The target is a helix-turn-helix transcriptional regulator from Hymenobacter.

Target sequence: MSEPTPPTLAAQFAQRLLERDAPPPPPSQELEAVLDRIQAWLLPPGGTRDTRTHRRQARMLVALMQHPERSTEQLTAASGLEWRAGSRMSLVLFERGLTHRERRGRYFYHRLTRAAEDALLLVVAG

Starting antibody Fv, numbered sequentially along each chain: VH: QVQLQESGPGLVKPSQTLSLTCSFSGFSLSTILNLVGWIRQPSGKGLEWLAHIDHDDEKRYNPSLKSRLTISKDTSKNQVSLKITSVTAADTAVYFCAHIHNPYLTISYWGQGTLVTVSS VL: DIQMTQSTSSLSASVGDRVTITCRASQSIDGGLNWYQQKPGKAVKLLIYYADNLLSGVPSRFSGSGSGTDYTLTISSLQQEDFATYFCQQGYDLSLTFGQGTKLEIK

In silico complex, binder last:
């Protein structure tokens, strides 16, 4: 290994100022990191423990971020829940103002509310 | 630091309207996951939820009291108000304002409560 | 509405005891159950959210369990400061309801 040329005082100072003033890196956009942030956002203030339920809700919300509209069956599959549990969870999201739903025949189709879109964008983008 | 403070009349005569105001800080009702609600507790008795209101002005009331309750908010002032009409001695209680976290409704923070006595 | 029942209104125990407080819902609430502690002259405190998740700053001797309709709060080794009334509350429905409360008395 050859020795590096030592930087000038000006270069050393400039580098220290750049590191001091650099914005923090953007948060990871890997799926599990996004799910971690959404799950944390869903927990009450002072909640720190991961829950399977909040993780499954986060998976339903990601599915609606990836596509503007999903059937109850698609949300259930995204969450990993069986149909009855997934249907109930999708109803909770609707009743709490996170999603809209529309009946088409015997099936419901879901989309994020405007308020949920605005909030989730901030959570995901960091 | 989340804080909620109730303000009320202390004493109200029967048949009058009870008005309560909650002033809060450390969160905003403009945020989708925050609700503010009211819970009461008669002396030596259990807790009874009365109403809550969310960011979108969606309101829910205890069904047994719904005809007498009105909840409202002023988001710019961080205030929520409750009115109870036609009060009786049964409405004597400590009244709590509360922060409620959506989507599984969890009461994260409680005010200290204000005593309201209904007496002639 | 979903009715919440705490069948025991008062419970006496000694410091060091393991104490269990039960709560039953009139229908399945899928873990949407919270536990609160109330002491005279103090603000009510959330202890446990969503059945079994301990809030930050709550001592680890507190735990929750249950699913469906049947839920429990357990204090593994009772301390003097745990004398209080404990309430369960369902947040599954938009119309919140509470159990009647269980007063824990220290012998």
């Amino acid at each position: 290994m050859s020795e590096p040329t030592p930087p000038t005082l000006a270069a050393q100072f400039a580098q220290r100022l750049l590191e001091r003033d650099a914005p923090p890196p953007p948060p990871s956009q890997e799926l599990e990191a996004v799910l971690d942030r959404i799950q944390a956002w869903l927990l009450p203030p002072g909640g720190t423990r991961d829950t399977r339920t909040h993780r499954r809700q986060a998976r339903m919300l990601v599915a609606l971020m990836q596509h503007p509209e999903r059937s109850t069956e698609q949300l259930t599959a995204a969450s990993g829940l069986e149909w009855r549990a997934g249907s109930r969870m999708s109803l909770v999201l609707f009743e709490r103002g996170l999603t809209h739903r529309e009946r088409r025949g015997r099936y419901f189709y879901h989309r994020l509310t405007r308020a949920a879109e605005d909030a989730l964008l901030l959570v995901v983008a960091g | 630091q989340v804080q909620l403070q109730e303000s009320g009349p202390g004493l109200v005569k029967p048949s009058q309207t009870l008005s309560l105001t909650c002033s809060f800080s450390g969160f905003s009702l403009s945020t989708i996951l925050n609700l503010v609600g009211w819970i009461r507790q008669p002396s030596g008795k259990g807790l009874e939820w009365l109403a809550h209101i969310d960011h979108d002005d969606e309101k829910r009331y205890n069904p047994s009291l719904k005809s007498r309750l009105t909840i409202s908010k002023d988001t710019s002032k961080n205030q929520v108000s409750l009115k109870i009409t036609s009060v009786t001695a049964a409405d004597t209680a400590v009244y709590f304002c509360a922060h409620i976290h959506n989507p599984y409704l969890t009461i994260s923070y409680w005010g200290q409560g204000t005593l309201v006595t209904v007496s002639s | 509405d979903i009715q919440m029942t705490q069948s025991t209104s008062s419970l006496s125990a000694s410091v060091g005891d393991r104490v269990t407080i039960t709560c039953r819902a009139s229908q399945s609430i899928d873990g949407g159950l919270n536990w609160y502690q109330q002491k005279p002259g103090k603000a009510v405190k959330l202890l446990i959210y969503y059945a079994d998740n301990l809030l930050s700053g709550v001592p680890s001797r507190f735990s929750g369990s249950g699913s469906g309709t049947d839920y429990t709060l357990t204090i593994s080794s009772l301390q003097q400061e745990d004398f209080a009334t404990y309430f369960c509350q369902q947040g599954y429905d938009l119309s919140l309801t509470f159990g009647q409360g269980t007063k824990l008395e220290i012998k």

However plausible, the structures and binding effects described here are computed predictions, not measurements.

Assuming the binder acquires light-chain Y to T at position 49 and Y to Q at position 92, the complex is predicted to be far less stable. In the parent, light-chain Y49 rests against target P44 and G47 and hydrogen-bonds to the R49 backbone, while light-chain Y92 engages target R88 and R96. The mutant has no reliable placement, perhaps because two broad rings are lost together.

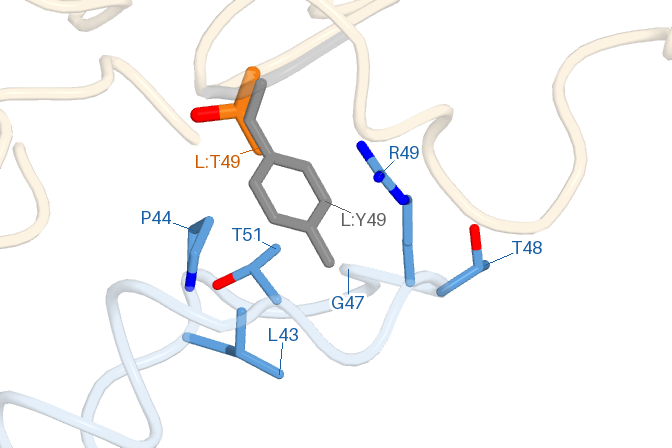
Light-chain Y to T at position 49, old side chain gray and new orange, with target residues including P44, G47 and R49 in blue. Throughout, dashed lines are the polar contacts of just the one model drawn; only those that persist from model to model count as bonds in the text.

Predicted binding, given heavy-chain H to L at position 55 and Y to W at position 109, plus light-chain N to Q at position 53, drops sharply. Heavy-chain H55 and Y109 originally touch target A115 and P45 respectively, and light-chain N53 only grazes target R49 to T51. The mutant's arrangement is uncertain, so the contacts cannot identify a cause.

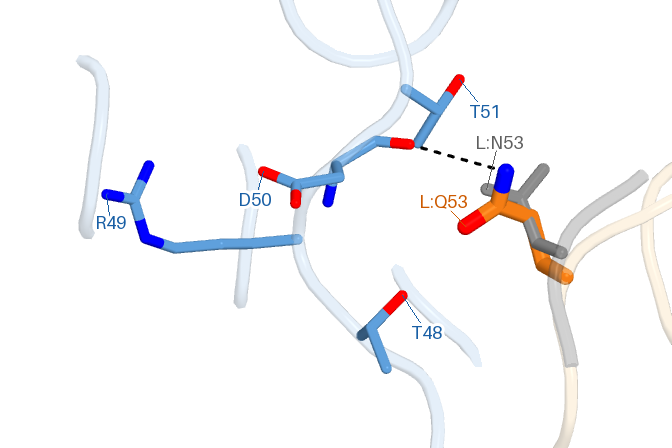
Light-chain N to Q at position 53, beside target R49, D50 and T51.

With heavy-chain H to F at position 101 and N to L at position 102, plus light-chain L to Y at position 94, the binder's modelled hold loosens greatly. In the parent, heavy-chain H101 hydrogen-bonds to the target backbone at L42 and L43, and heavy-chain N102 does so at R96, which light-chain L94 also touches. No dependable structure emerges, but neither new heavy-chain side chain can make those bonds, a likely cost.

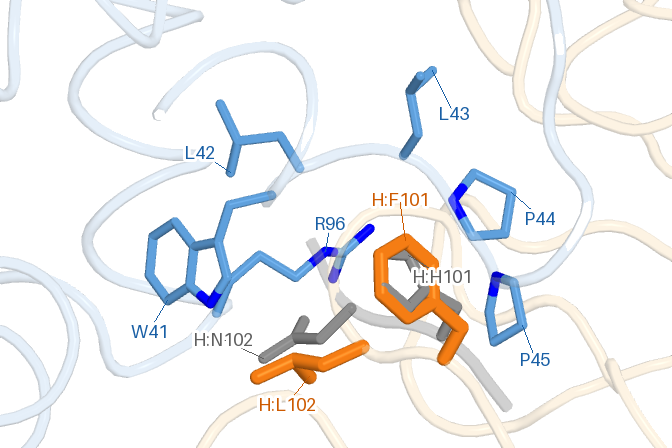
Heavy-chain H to F at position 101 and N to L at position 102, with target L42, L43 and R96.

Upon heavy-chain I to S at position 32 and light-chain Y to L at position 50, the complex is expected to form far less readily. Heavy-chain I32 occupies a hydrophobic patch of target W41, L98, A115 and A116, and light-chain Y50 hydrogen-bonds to target T53. The new contacts are unresolved, though serine seems too small and polar for the patch, and leucine lacks tyrosine's hydroxyl.

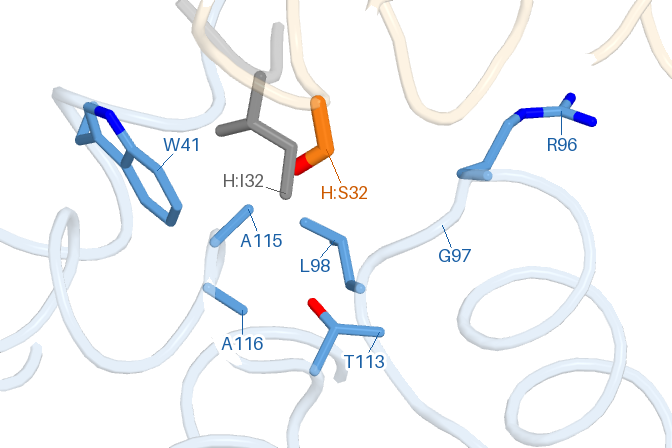
Heavy-chain I to S at position 32, among target W41, L98, A115 and A116.

If the binder acquires heavy-chain L to E at position 105 and S to W at position 108, the computed complex is much less stable. The old residues lie against target R96 and P45 respectively. Glutamate might pair with the arginine, but no trustworthy structure shows this. Burying a charge or crowding the target loop with tryptophan could explain the loss.

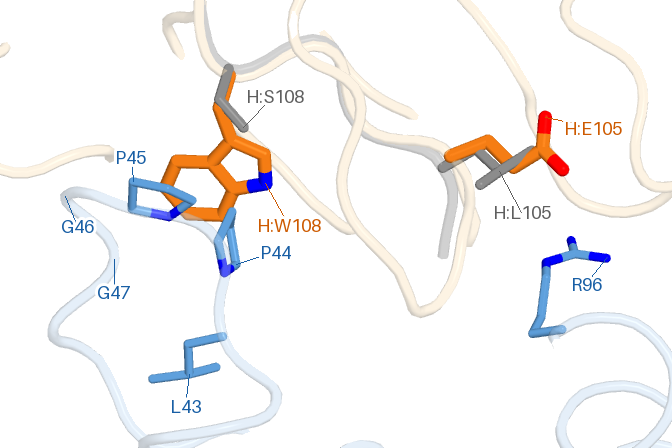
Heavy-chain L to E at position 105 and S to W at position 108, laid onto the parent's pose near target P45 and R96.

Binding, given heavy-chain P to L at position 103 and Y to F at position 104, plus light-chain L to F at position 54, is predicted to rise. In CDR-H3, L103 keeps proline's contacts with target L42 and R96 and adds L98. Heavy-chain F104 gives up target V92 and a hydrogen bond to Q57, settling against T53 and H54, while light-chain Y50 leaves that histidine. Light-chain F54 reaches target R49, where leucine had no steady partner. The added packing plausibly outweighs the lost bond, and all three changes enter the parent.

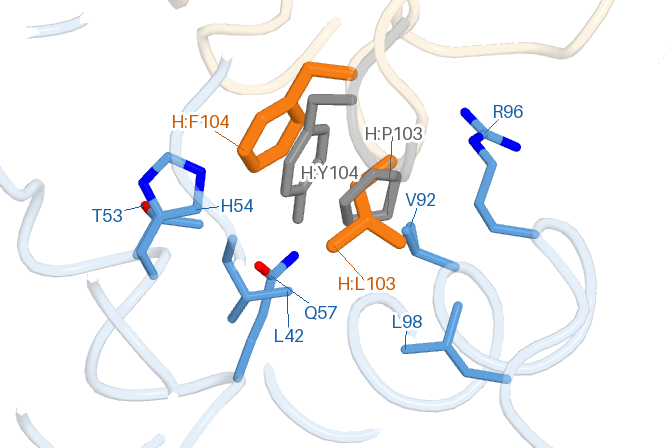
Heavy-chain P to L at position 103 and Y to F at position 104, with target L42, T53, H54, R96 and L98.

With heavy-chain L to V at position 103 and S to V at position 108, the predicted hold loosens markedly. The parent's leucine spans target L42, R96 and L98, and its serine meets target P45. The mutant cannot be placed with confidence. Valine branches close to the backbone and may lack reach at the first site or crowd the second.

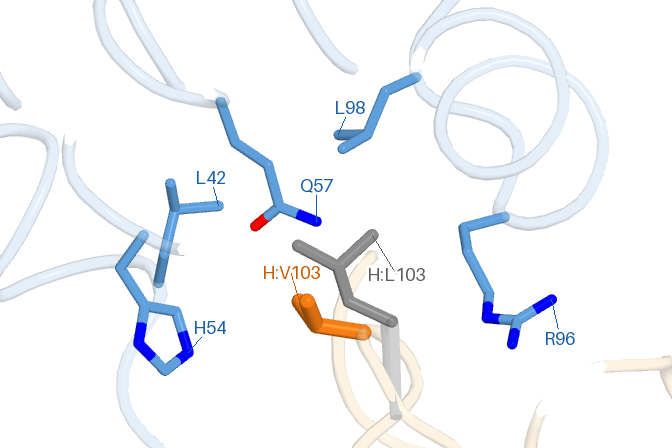
Heavy-chain L to V at position 103, near target L42, R96 and L98.

Upon heavy-chain H to W at position 101 and light-chain D to W at position 30, the modelled complex forms much less readily. In the parent, the histidine bonds to the target backbone at L42 and L43, and the aspartate forms a salt bridge with target R88. Lost charge pairing and excess bulk are both possible causes, as the new geometry is undetermined.

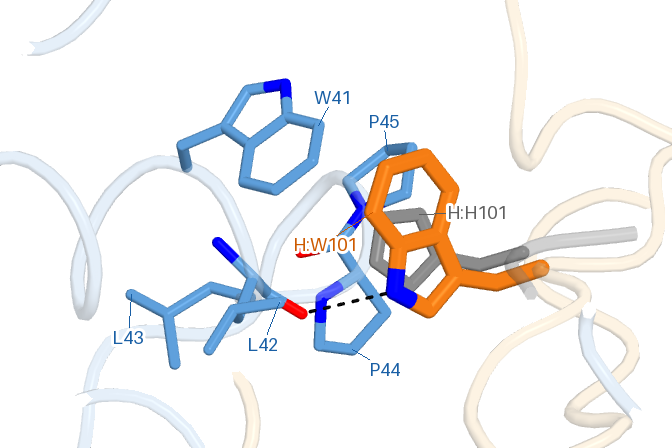
Heavy-chain H to W at position 101, alongside target W41 through P45.

Assuming heavy-chain L to V at position 103, plus light-chain L to Q at position 55 and G to S at position 91, the complex is expected to be far less stable. Heavy-chain L103 normally reaches target L42, R96 and L98, light-chain L55 touches target G46, and the light-chain G91 backbone bonds to target R96. No clear binding mode remains. Valine is again a suspect, but it has not been tested alone.

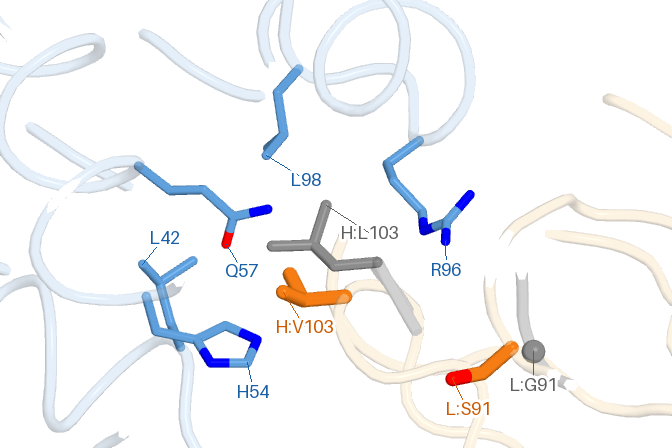
Heavy-chain L to V at position 103 and light-chain G to S at position 91, with target L42, R96 and L98.

Computed binding, given heavy-chain T to N at position 31 and light-chain G to E at position 32, rises. Neither old residue contacts the target steadily, nor does the new asparagine. The glutamate in CDR-L1, however, forms a salt bridge with target R88, and light-chain Y92 gains a backbone hydrogen bond to that arginine. Charge pairing is the likelier explanation, and both changes are carried forward.

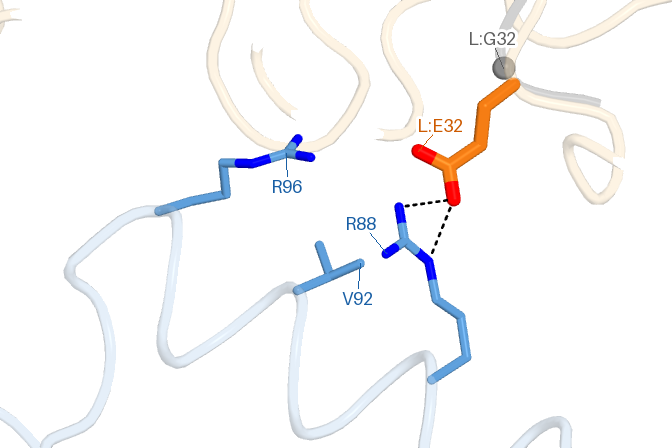
Light-chain G to E at position 32, with target R88, V92 and R96.

With heavy-chain H to Y at position 99 and S to L at position 108, plus light-chain Y to K at position 92, the hold is predicted to loosen greatly. Heavy-chain L108 adds target P44 to serine's contact with P45, but heavy-chain Y99 only brushes P45, against which histidine packed, and heavy-chain Y109 loses it. Light-chain K92 replaces a ring lying on target R88 with a nearby positive charge, which probably repels it.

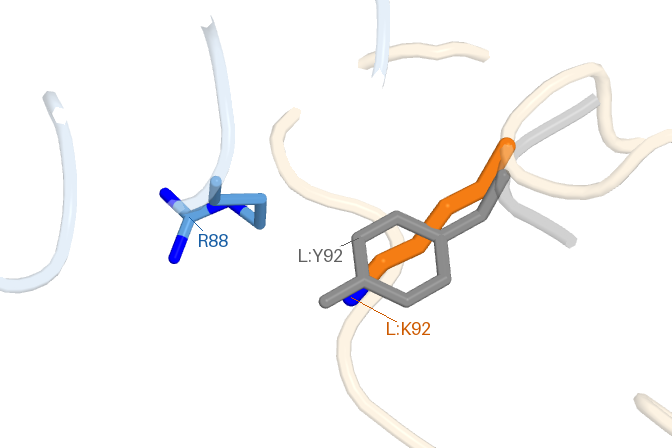
Light-chain Y to K at position 92, beside target R88.

Upon heavy-chain N to E at position 102, F to N at position 104 and Y to L at position 109, the complex is predicted to form far less readily. In the parent, these residues respectively bond to the target R96 backbone, cover target T53 and H54, and touch target P45. The mutant finds no convincing fit, possibly because it sheds a hydrogen-bond donor and two aromatic surfaces.

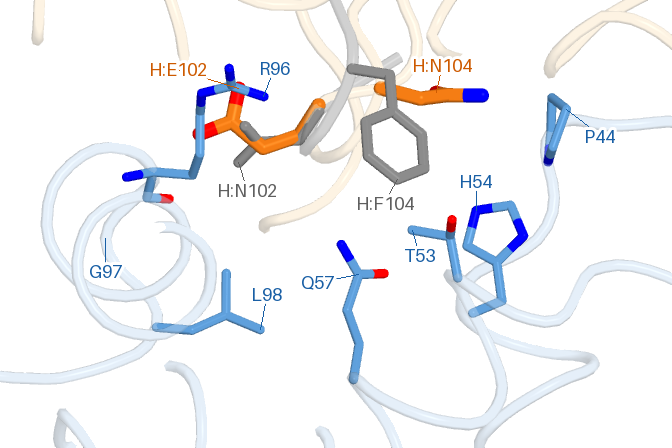
Heavy-chain N to E at position 102 and F to N at position 104, with target T53, H54 and R96.

If the binder takes on heavy-chain D to N at position 56, plus light-chain F to L at position 54 and L to Q at position 55, the modelled complex is less stable. Heavy-chain position 56 has no lasting contact either way. Light-chain F54 shares a backbone hydrogen bond with target T48, which its replacement scarcely touches. Light-chain Q55 keeps target G46, now also touched by light-chain S56, and bonds to the target P45 backbone, apparently without making up the difference.

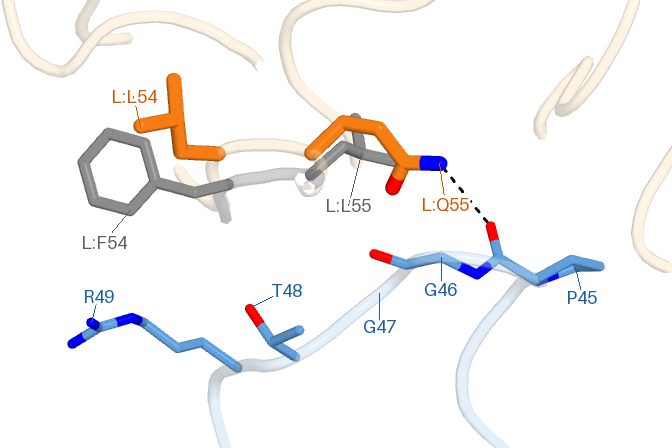
Light-chain F to L at position 54 and L to Q at position 55, along target P45 through R49.

Binding, given heavy-chain T to S at position 106 and light-chain S to P at position 95, is expected to rise. Neither position touches the target consistently, before or after. Elsewhere, heavy-chain V2, L33 and F104 gain packing with target P45, L42 and Q57 respectively, while heavy-chain I32, H55 and H101 lose it with target A116, A115 and L43. These exchanges do not clearly explain the gain, though proline may stiffen CDR-L3. Both changes join the parent.

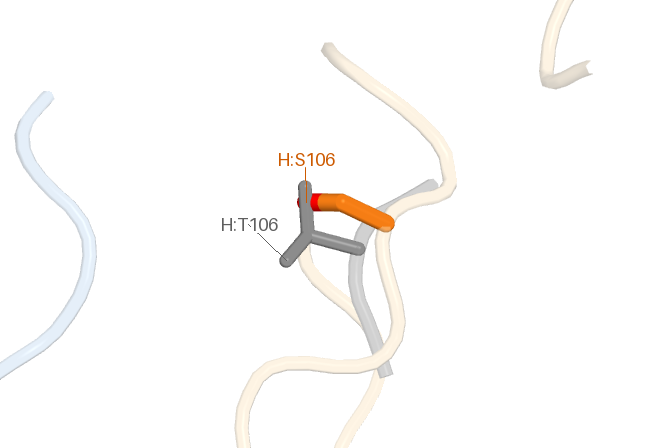
Heavy-chain T to S at position 106, with no target residue close enough to draw.

With light-chain L to Y at position 55 and Y to D at position 92, the computed hold loosens sharply. Light-chain Y55 keeps target P44 and adds G46, while light-chain D92 and E32 gain salt bridges to target R88 and R96 respectively. However, the old tyrosine's packing and backbone bond with R88 disappear, as does the bond from heavy-chain Y109 to the target P45 backbone. Exposed salt bridges compete with water and may not repay those losses.

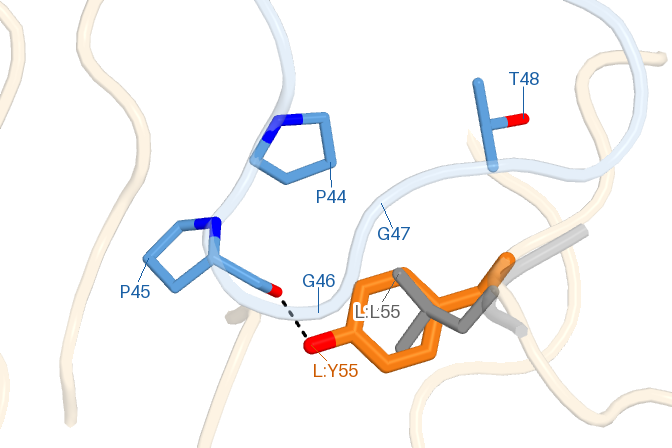
Light-chain L to Y at position 55, along target P44 through T48.

Upon heavy-chain I to L at position 32 and H to Y at position 101, the complex is predicted to form less readily. Leucine keeps target W41, L98 and A115. Tyrosine keeps histidine's contacts with target L42 and P44 and adds packing and a hydrogen bond to target H54. Meanwhile, heavy-chain F104 loses target H54, and light-chain Y92 loses its backbone bond to target R88. The larger ring may displace a neighbour, but the contacts leave the cause open.

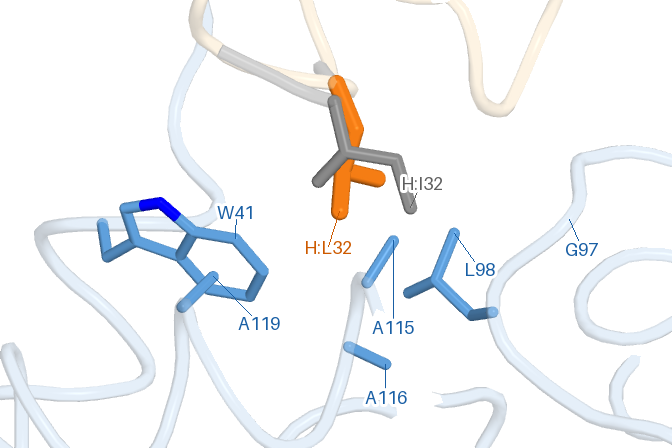
Heavy-chain I to L at position 32, among target W41, L98 and A115.

The best design carries heavy-chain N31, L103, F104 and S106 with light-chain E32, F54 and P95. It is predicted to bind far better than the starting antibody, through a confidently modelled interface.

Final sequence: VH: QVQLQESGPGLVKPSQTLSLTCSFSGFSLSNILNLVGWIRQPSGKGLEWLAHIDHDDEKRYNPSLKSRLTISKDTSKNQVSLKITSVTAADTAVYFCAHIHNLFLSISYWGQGTLVTVSS VL: DIQMTQSTSSLSASVGDRVTITCRASQSIDGELNWYQQKPGKAVKLLIYYADNFLSGVPSRFSGSGSGTDYTLTISSLQQEDFATYFCQQGYDLPLTFGQGTKLEIK

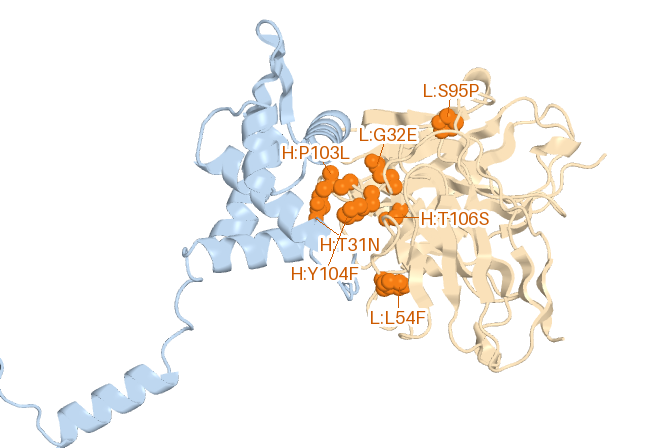
The whole final complex, target pale blue and binder pale orange, with side chains that differ from the start as orange spheres.

The predictions favor hydrophobic side chains over target W41, L42, L98 and A115, supplied by heavy-chain I32, L33 and L103, and an aromatic ring at heavy-chain position 104 against target T53, H54 and Q57. They favor compact hydrogen-bonding residues, heavy-chain H101 and N102, facing the target backbone at L42 and R96. Along the target loop from P44 to R49, they favor the rings of heavy-chain H99 and Y109 and light-chain Y49 and F54, together with light-chain L55. Target R88 appears best served by an acid at light-chain position 32 and tyrosine packing from light-chain position 92.

They disfavor mutants that enlarge heavy-chain H101 or S108, shorten heavy-chain L103 to valine, or replace heavy-chain I32 or light-chain L55 or Y92, even when new contacts appear. Because every change comes with others, each of these preferences remains an inference from combinations.